User: How can a binder cover a mostly helical surface where exposed leucines and isoleucines lie among charged and polar groups, burying the greasy side chains while satisfying their neighbours? The target is a DUF86 domain-containing protein from Chloroflexota, and the design is an 81-residue minibinder.

Target: MKSTTKLLHDMLNAIEAIEIYALLSYDVFLADEKTQDAIMYNLIILGEAANQISDDFQTKYPEIPWSSIIGTRNIIIHGYDQVKLQIVWDIIEKNLKLLKVDLFKIIHSND

Starting binder: SLNALRYKIFDILWALLAVETAIEAEKQGGNPELLRQARLHVRIAAGEEVVQRGKTLEARAAYLEEALEEVEEQIAEAEAQ

Computed backbone of the complex, before any changes:
């Protein structure tokens, strides 16, 4: 089983990968299926890693939207071809940076 | 706080993703798991009463879009200070 620290790094690494792919414009994201697949894959990784973190640990950081992050995996796995790409982009643009900052703080506060 | 409002955006956007994905799946024969995810995420973002009052997936999406606009306005007001 992966440690909590390893799982937090998995989440952080997934967000960083998404950010690299999203450095391109929204128009490129919509047109490039490889970029779409890479982003979707890393969103699944993000949700799966969060799902493996214990409930006890999650309750220590209630400001983080664990339930929404975990549910992302199930939406994408079951609805891959029906996902609205505009909404995925809005999540990337508006939310992932805040989550990255908070994950970084959690990792380093536990050192 | 601003971070609390920004995380509320997170919950609302994930709920919209779940609901809109379920709407698209219904056009293609439906998907029970996506319906389950849509109900779960609406509950997370907006509460059980919105799940119960929203008669259709489209009504739930409309509620979430209005909620998103309201939170974005609150963020803009807080940032203007």
């Amino acid at each position: 089983m992966k440690s909590t620290t390893k799982l937090l790094h998995d989440m952080l690494n997934a967000i960083e990968a998404i950010e690299i792919y999203a450095l391109l414009s929204y128009d490129v994201f919509l047109a490039d299926e490889k970029t779409q697949d890479a982003i979707m894959y890393n969103l699944i990784i993000l949700g799966e890693a969060a799902n493996q973190i214990s409930d006890d640990f999650q309750t220590k950081y209630p400001e983080i939207p664990w339930s929404s992050i975990i549910g992302t995996r199930n939406i994408i796995i079951h609805g891959y071809d029906q996902v609205k790409l505009q909404i995925v982009w809005d999540i990337i643009e508006k939310n992932l940076k805040l989550l990255k900052v908070d994950l970084f703080k959690i990792i380093h506060s536990n050192d | 706080s601003l971070n609390a409002l920004r995380y509320k955006i997170f919950d609302i956007l994930w709920a919209l993703l779940a609901v809109e994905t379920a709407i698209e799946a219904e056009k293609q024969g439906g998907n029970p798991e996506l319906l389950r995810q849509a109900r779960l995420h609406v509950r997370i973002a907006a509460g059980e009463e919105v799940v119960q009052r929203g008669k259709t997936l489209e009504a739930r999406a409309a509620y979430l879009e209005e909620a998103l606009e309201e939170v974005e306005e609150q963020i803009a007001e807080a940032e203007a200070q």

Model: The binder lays helix 1 along that surface, from Y7 against target L98 to T21 against target V83, while helix 2 runs beside target S67 through H78. All structures and outcomes here are computed predictions, unconfirmed by experiment.

User: In the first trial, do H41M's two companions in chemistry, a nonpolar swap and an acidic one, written H41->M and Q74->E, undermine what the starting design does well?

Model: No, the variant is predicted to keep pace. Methionine retains histidine's contacts with target S68 and I75 but drops G71, while binder position 74 has no steady partner either way. The starting design remains the current lead.

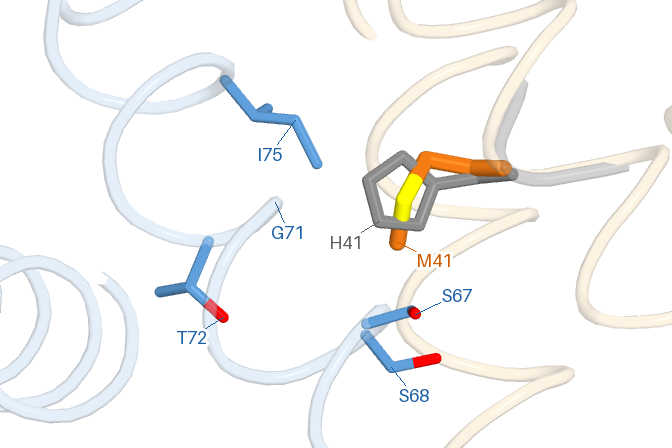
H41->M beside target S68, G71 and I75, with the old side chain gray, the new one orange and target residues blue. Each close-up shows one of several predicted models, with close polar atoms joined by dashes; the description keeps to bonds found in a majority of the models.

User: Is I9->L expected to keep, gain or lose binding?

Model: It is expected to keep it. Isoleucine only grazes target K94 and N95, and leucine settles against K94. That closer fit brings no clear benefit, so the mutation is not kept.

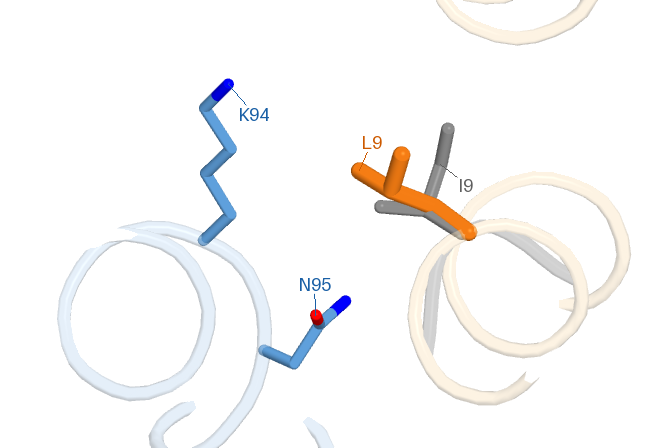
I9->L beside target K94 and N95.

User: Give a verdict on E20->P with E72->Y: tighter, looser or the same predicted binding?

Model: Much looser, by prediction. Binder position 20 loses target I87, and position 72 trades its salt bridge with target K94 for a hydrogen bond and packing. Proline may also distort helix 1, but the two effects cannot be separated. Both mutations are dropped.

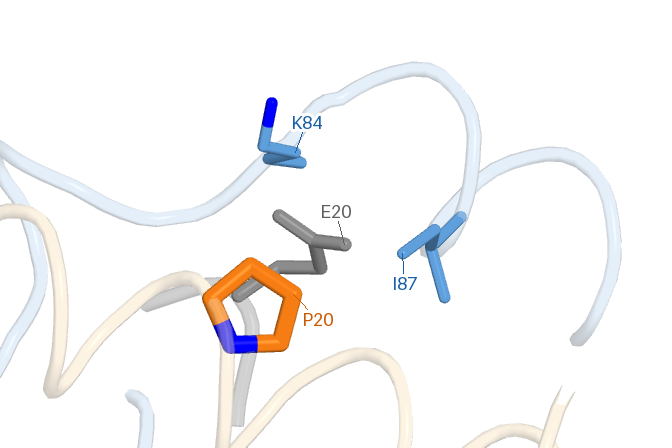
E20->P beside target K84 and I87.

User: Evaluate the effect of A18->G with L34->F on modelled affinity.

Model: Modelled affinity falls sharply, so neither stays. Glycine gives up most of alanine's contact with target I75 and may loosen the helix. Phenylalanine still meets target H78 and G79, but binder N31 and E33 lose H78, and Q37 loses target N74, perhaps through crowding.

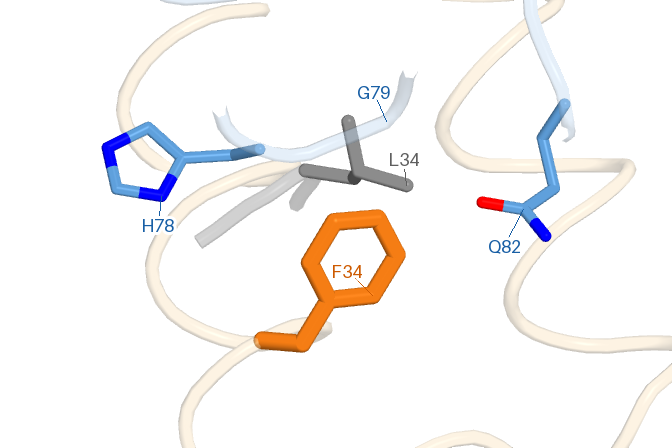
L34->F beside target H78, G79 and Q82, with the old binder laid onto the new pose.

User: Does I9->Q undermine the current lead?

Model: No, it is predicted to build on it, and this variant becomes the current lead. Glutamine lies against target K94 and hydrogen-bonds to N95, both of which isoleucine only brushes. Since leucine reaches K94 without benefit, the hydrogen bond is the likely source of the gain.

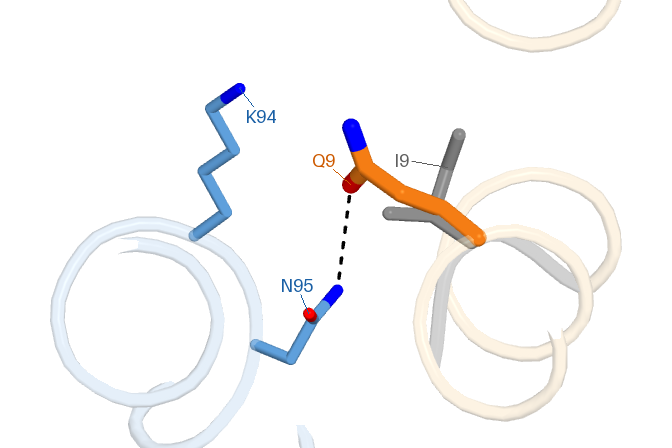
I9->Q beside target K94 and N95.

User: Should I expect F10->N to keep, gain or lose binding?

Model: Expect it to keep binding, with no change of lead. The ring touches target P65, S68, I69, I91 and N95, whereas asparagine holds only N95. The contacts do not explain why so much packing is dispensable.

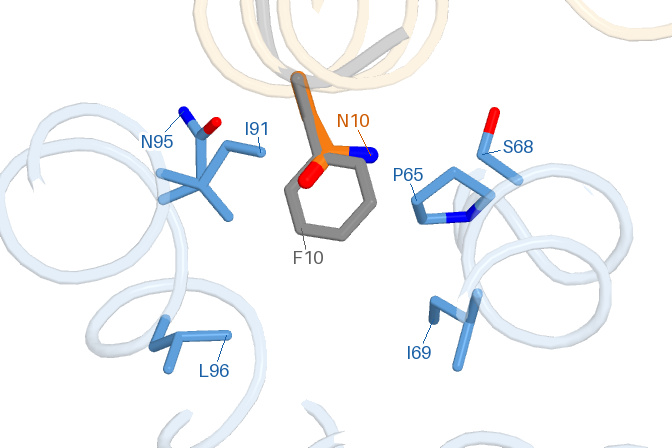
F10->N beside target P65, S68, I69, I91 and N95.

User: Is predicted binding tighter, looser or the same with N3->L and H41->W?

Model: Far looser in the prediction, and the pair is discarded. Leucine preserves the contact with target L98. Tryptophan leaves target I75 for S67, and binder Y7, F10 and W14 all shed some packing. The bulky ring may disturb helix 1's seating, though this trial does not isolate it.

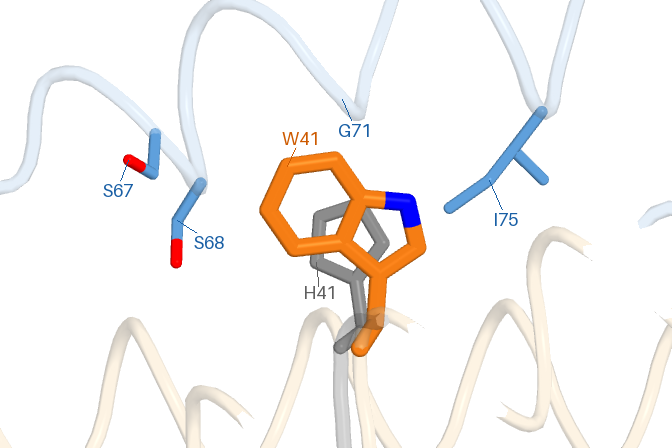
H41->W beside target S67, S68, G71 and I75.

User: What do E20->D and Q37->L do to computed affinity?

Model: They have no discernible computed effect and are not kept. The shorter aspartate loses the salt bridge to target K84 and the contact with I87, while leucine holds target N74 and adds I75.

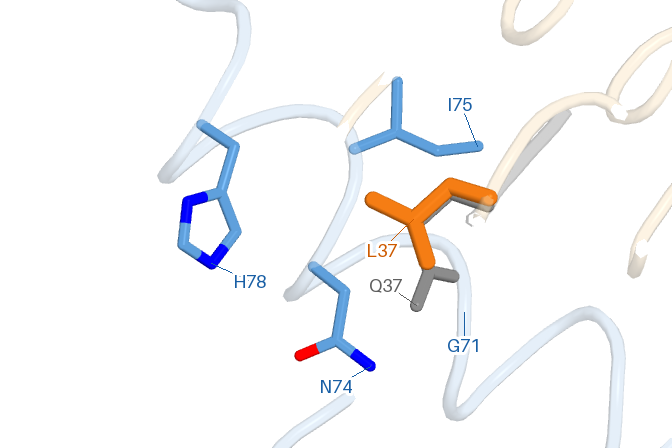
Q37->L beside target N74 and I75.

User: Do Y7->F and Q9->K undermine what the current lead does well?

Model: Yes, they are predicted to undermine it severely. Without the tyrosine hydroxyl, hydrogen bonds to target D102 and the L98 backbone vanish. Lysine gives up the bond to target N95 and brings positive charge near K94, which loses its salt bridge with binder E72. Either mutation could be costly, and neither stays.

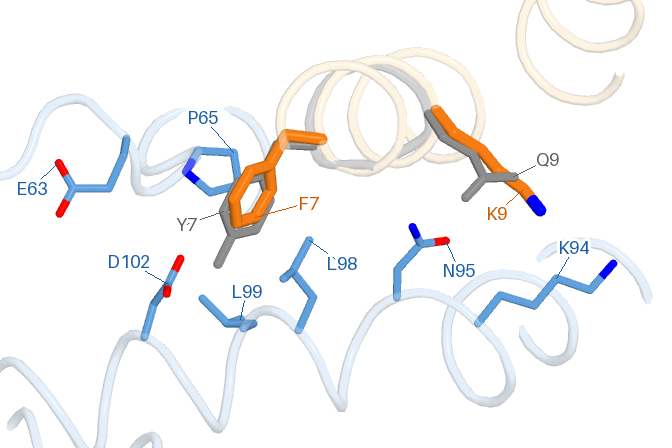
Y7->F and Q9->K beside target K94, N95, L98 and D102.

User: Is Y7->R expected to keep, gain or lose binding?

Model: It is expected to lose binding, so tyrosine stays. Tyrosine nestles among target E63, P65, L98, L99 and D102, while arginine merely skims E63. The flexible chain apparently cannot replace a ring that both packs and hydrogen-bonds.

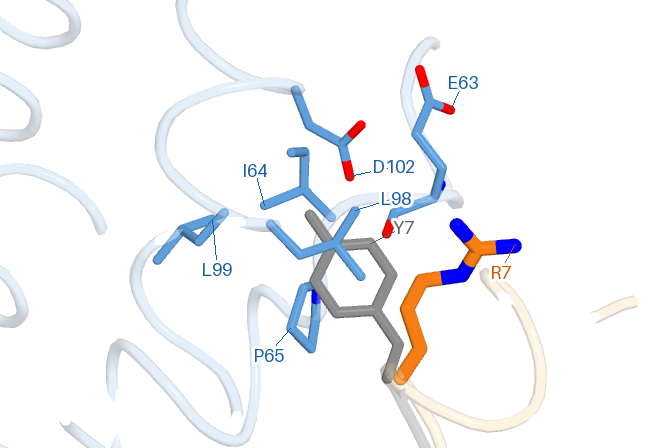
Y7->R beside target E63, P65, L98 and D102.

User: What is the predicted verdict on Y7->R together with L34->D?

Model: Much looser predicted binding, so both are dropped. Arginine now forms a salt bridge with target D102, but aspartate largely abandons leucine's contacts with target H78 and G79, and binder N31 loses its bond to the H78 backbone. The larger loss than with Y7->R alone suggests that a short acid suits position 34 poorly.

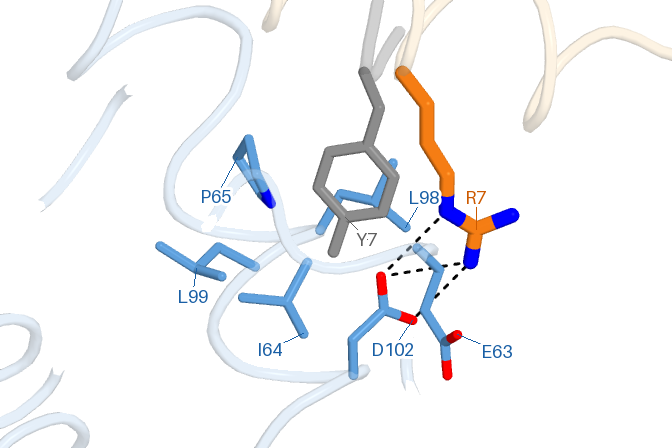
Y7->R beside target E63, L98, L99 and D102.

User: Evaluate the modelled effect of E20->D alone.

Model: Modelled affinity is about unchanged, and glutamate stays. Aspartate touches target I87 but again lacks the K84 salt bridge, suggesting that this charge pair contributes little.

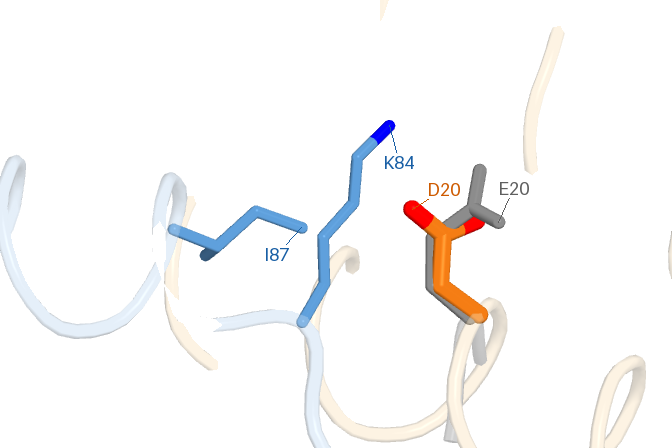
E20->D beside target K84 and I87.

User: Do W14->V and H41->N undermine the current lead?

Model: No, they are predicted to improve on it, and both carry forward. Tryptophan spans target L43, S68, T72, I75 and I91, while valine meets only S68. Asparagine keeps target I75 and exchanges S68 and G71 for N74. Binder T21 gains target I75 and Q37 gains H78, so smaller side chains may let the helices settle differently. Neither mutation can take sole credit.

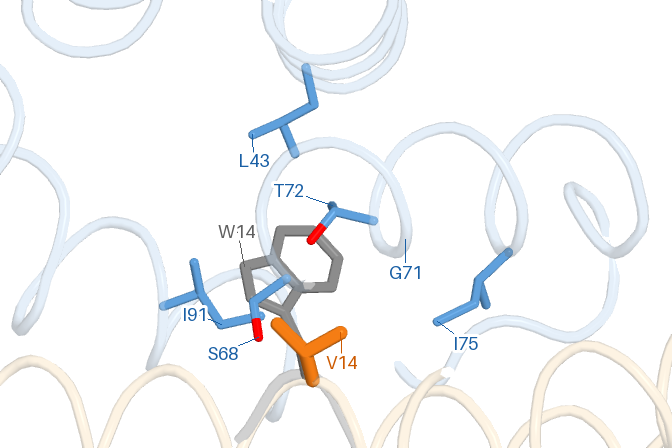
W14->V beside target L43, S68, T72, I75 and I91.

User: Would you expect L17->Y to keep, gain or lose binding?

Model: I would expect it to lose binding, so leucine stays. Tyrosine retains target I75, I87 and V88 and adds I76 and K84, while binder Q28 loses packing against target Q82. These contacts do not clearly explain the decline.

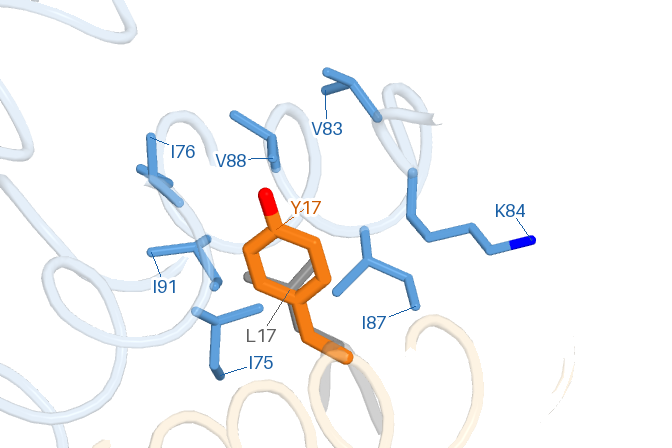
L17->Y beside target I75, I76, K84, I87 and V88.

User: Tighter, looser or the same in prediction for E24->D with L34->M?

Model: About the same predicted binding, and neither is adopted. Either acid rests against target Q82. Binder L34 only brushes target H78 in the current lead, and methionine makes similarly faint contact with H78 and Q82.

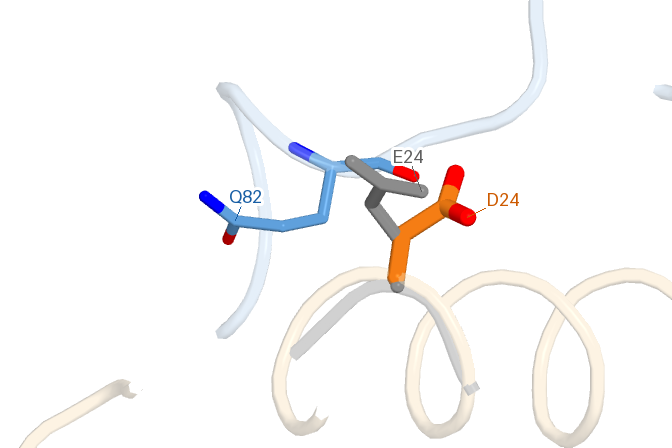
E24->D beside target Q82.

User: Evaluate L17->Y combined with N41->M for computed affinity.

Model: Computed affinity holds about level, leaving the current lead in place. Tyrosine makes the same contacts as it does alone. Methionine moves from target N74 and I75 to S68 and G71, and binder N31 and E33 regain target H78. Since L17->Y alone does worse, methionine appears to compensate, perhaps by reseating helix 2.

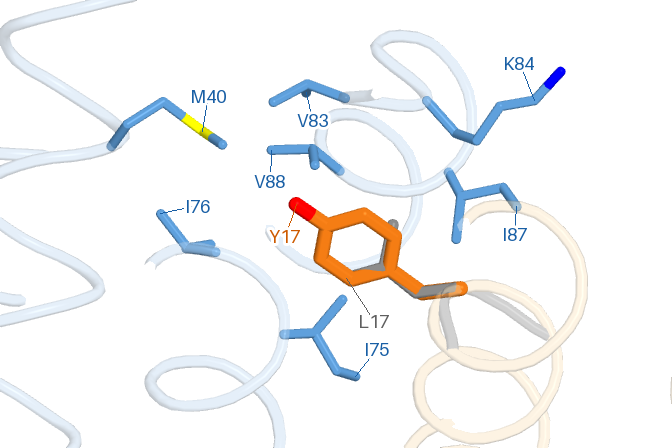
L17->Y beside target M40, I75, I76, I87 and V88.

User: Do R6->K and G54->L undermine the current lead?

Model: No, they are predicted to build on it, and both are kept. Lysine preserves arginine's backbone hydrogen bond to target N95 and its contact with L98, while binder loop position 54 has no steady target contact before or after. Binder N31 and E33 regain target H78 as other contacts fade, including binder N41's with target N74. The cause of the gain is unclear.

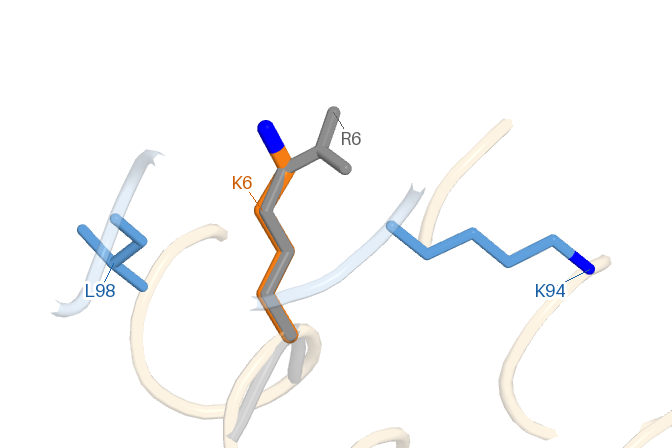
R6->K beside target K94 and L98.

User: Which design ranks highest overall, and what does this target want?

Model: The best carries R6->K, I9->Q, W14->V, H41->N and G54->L. It has a confidently modelled interface and is predicted to bind far better than the start.

Final binder: SLNALKYKQFDILVALLAVETAIEAEKQGGNPELLRQARLNVRIAAGEEVVQRLKTLEARAAYLEEALEEVEEQIAEAEAQ

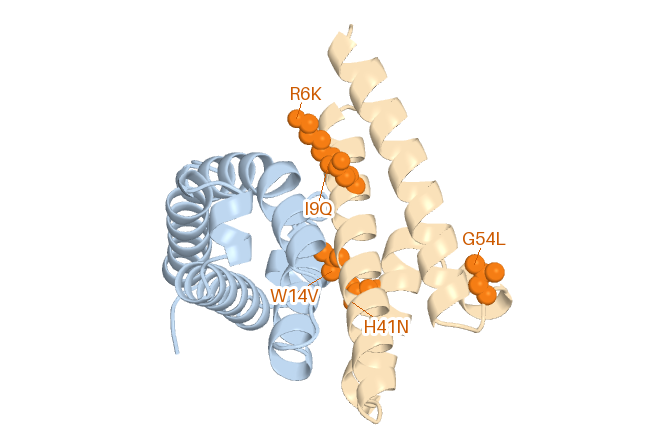
The final complex, with the target pale blue, the binder pale orange and side chains that differ from the start as orange spheres.

The predictions favor a helix 1 that combines packing with well-placed hydrogen bonds. The clearest cases are tyrosine at binder position 7, bonding to target L98 and D102, glutamine at 9, reaching target N95, and leucine at 17, against target I75, I87 and V88. Smaller residues at binder positions 14 and 41 are favored as a pair, as are lysine at 6 and leucine at 54. Position 10 tolerates asparagine, and position 20 a shorter acid.

The predictions disfavor arginine at 7 and, on its own, tyrosine at 17. Paired mutations also caution, less decisively, against proline or glycine within helix 1, removing the Y7 hydroxyl, positive charge beside target K94, tryptophan at 41, and aspartate or phenylalanine at 34. Overall they favor side chains that fit their patch of the target over those that simply touch more of it.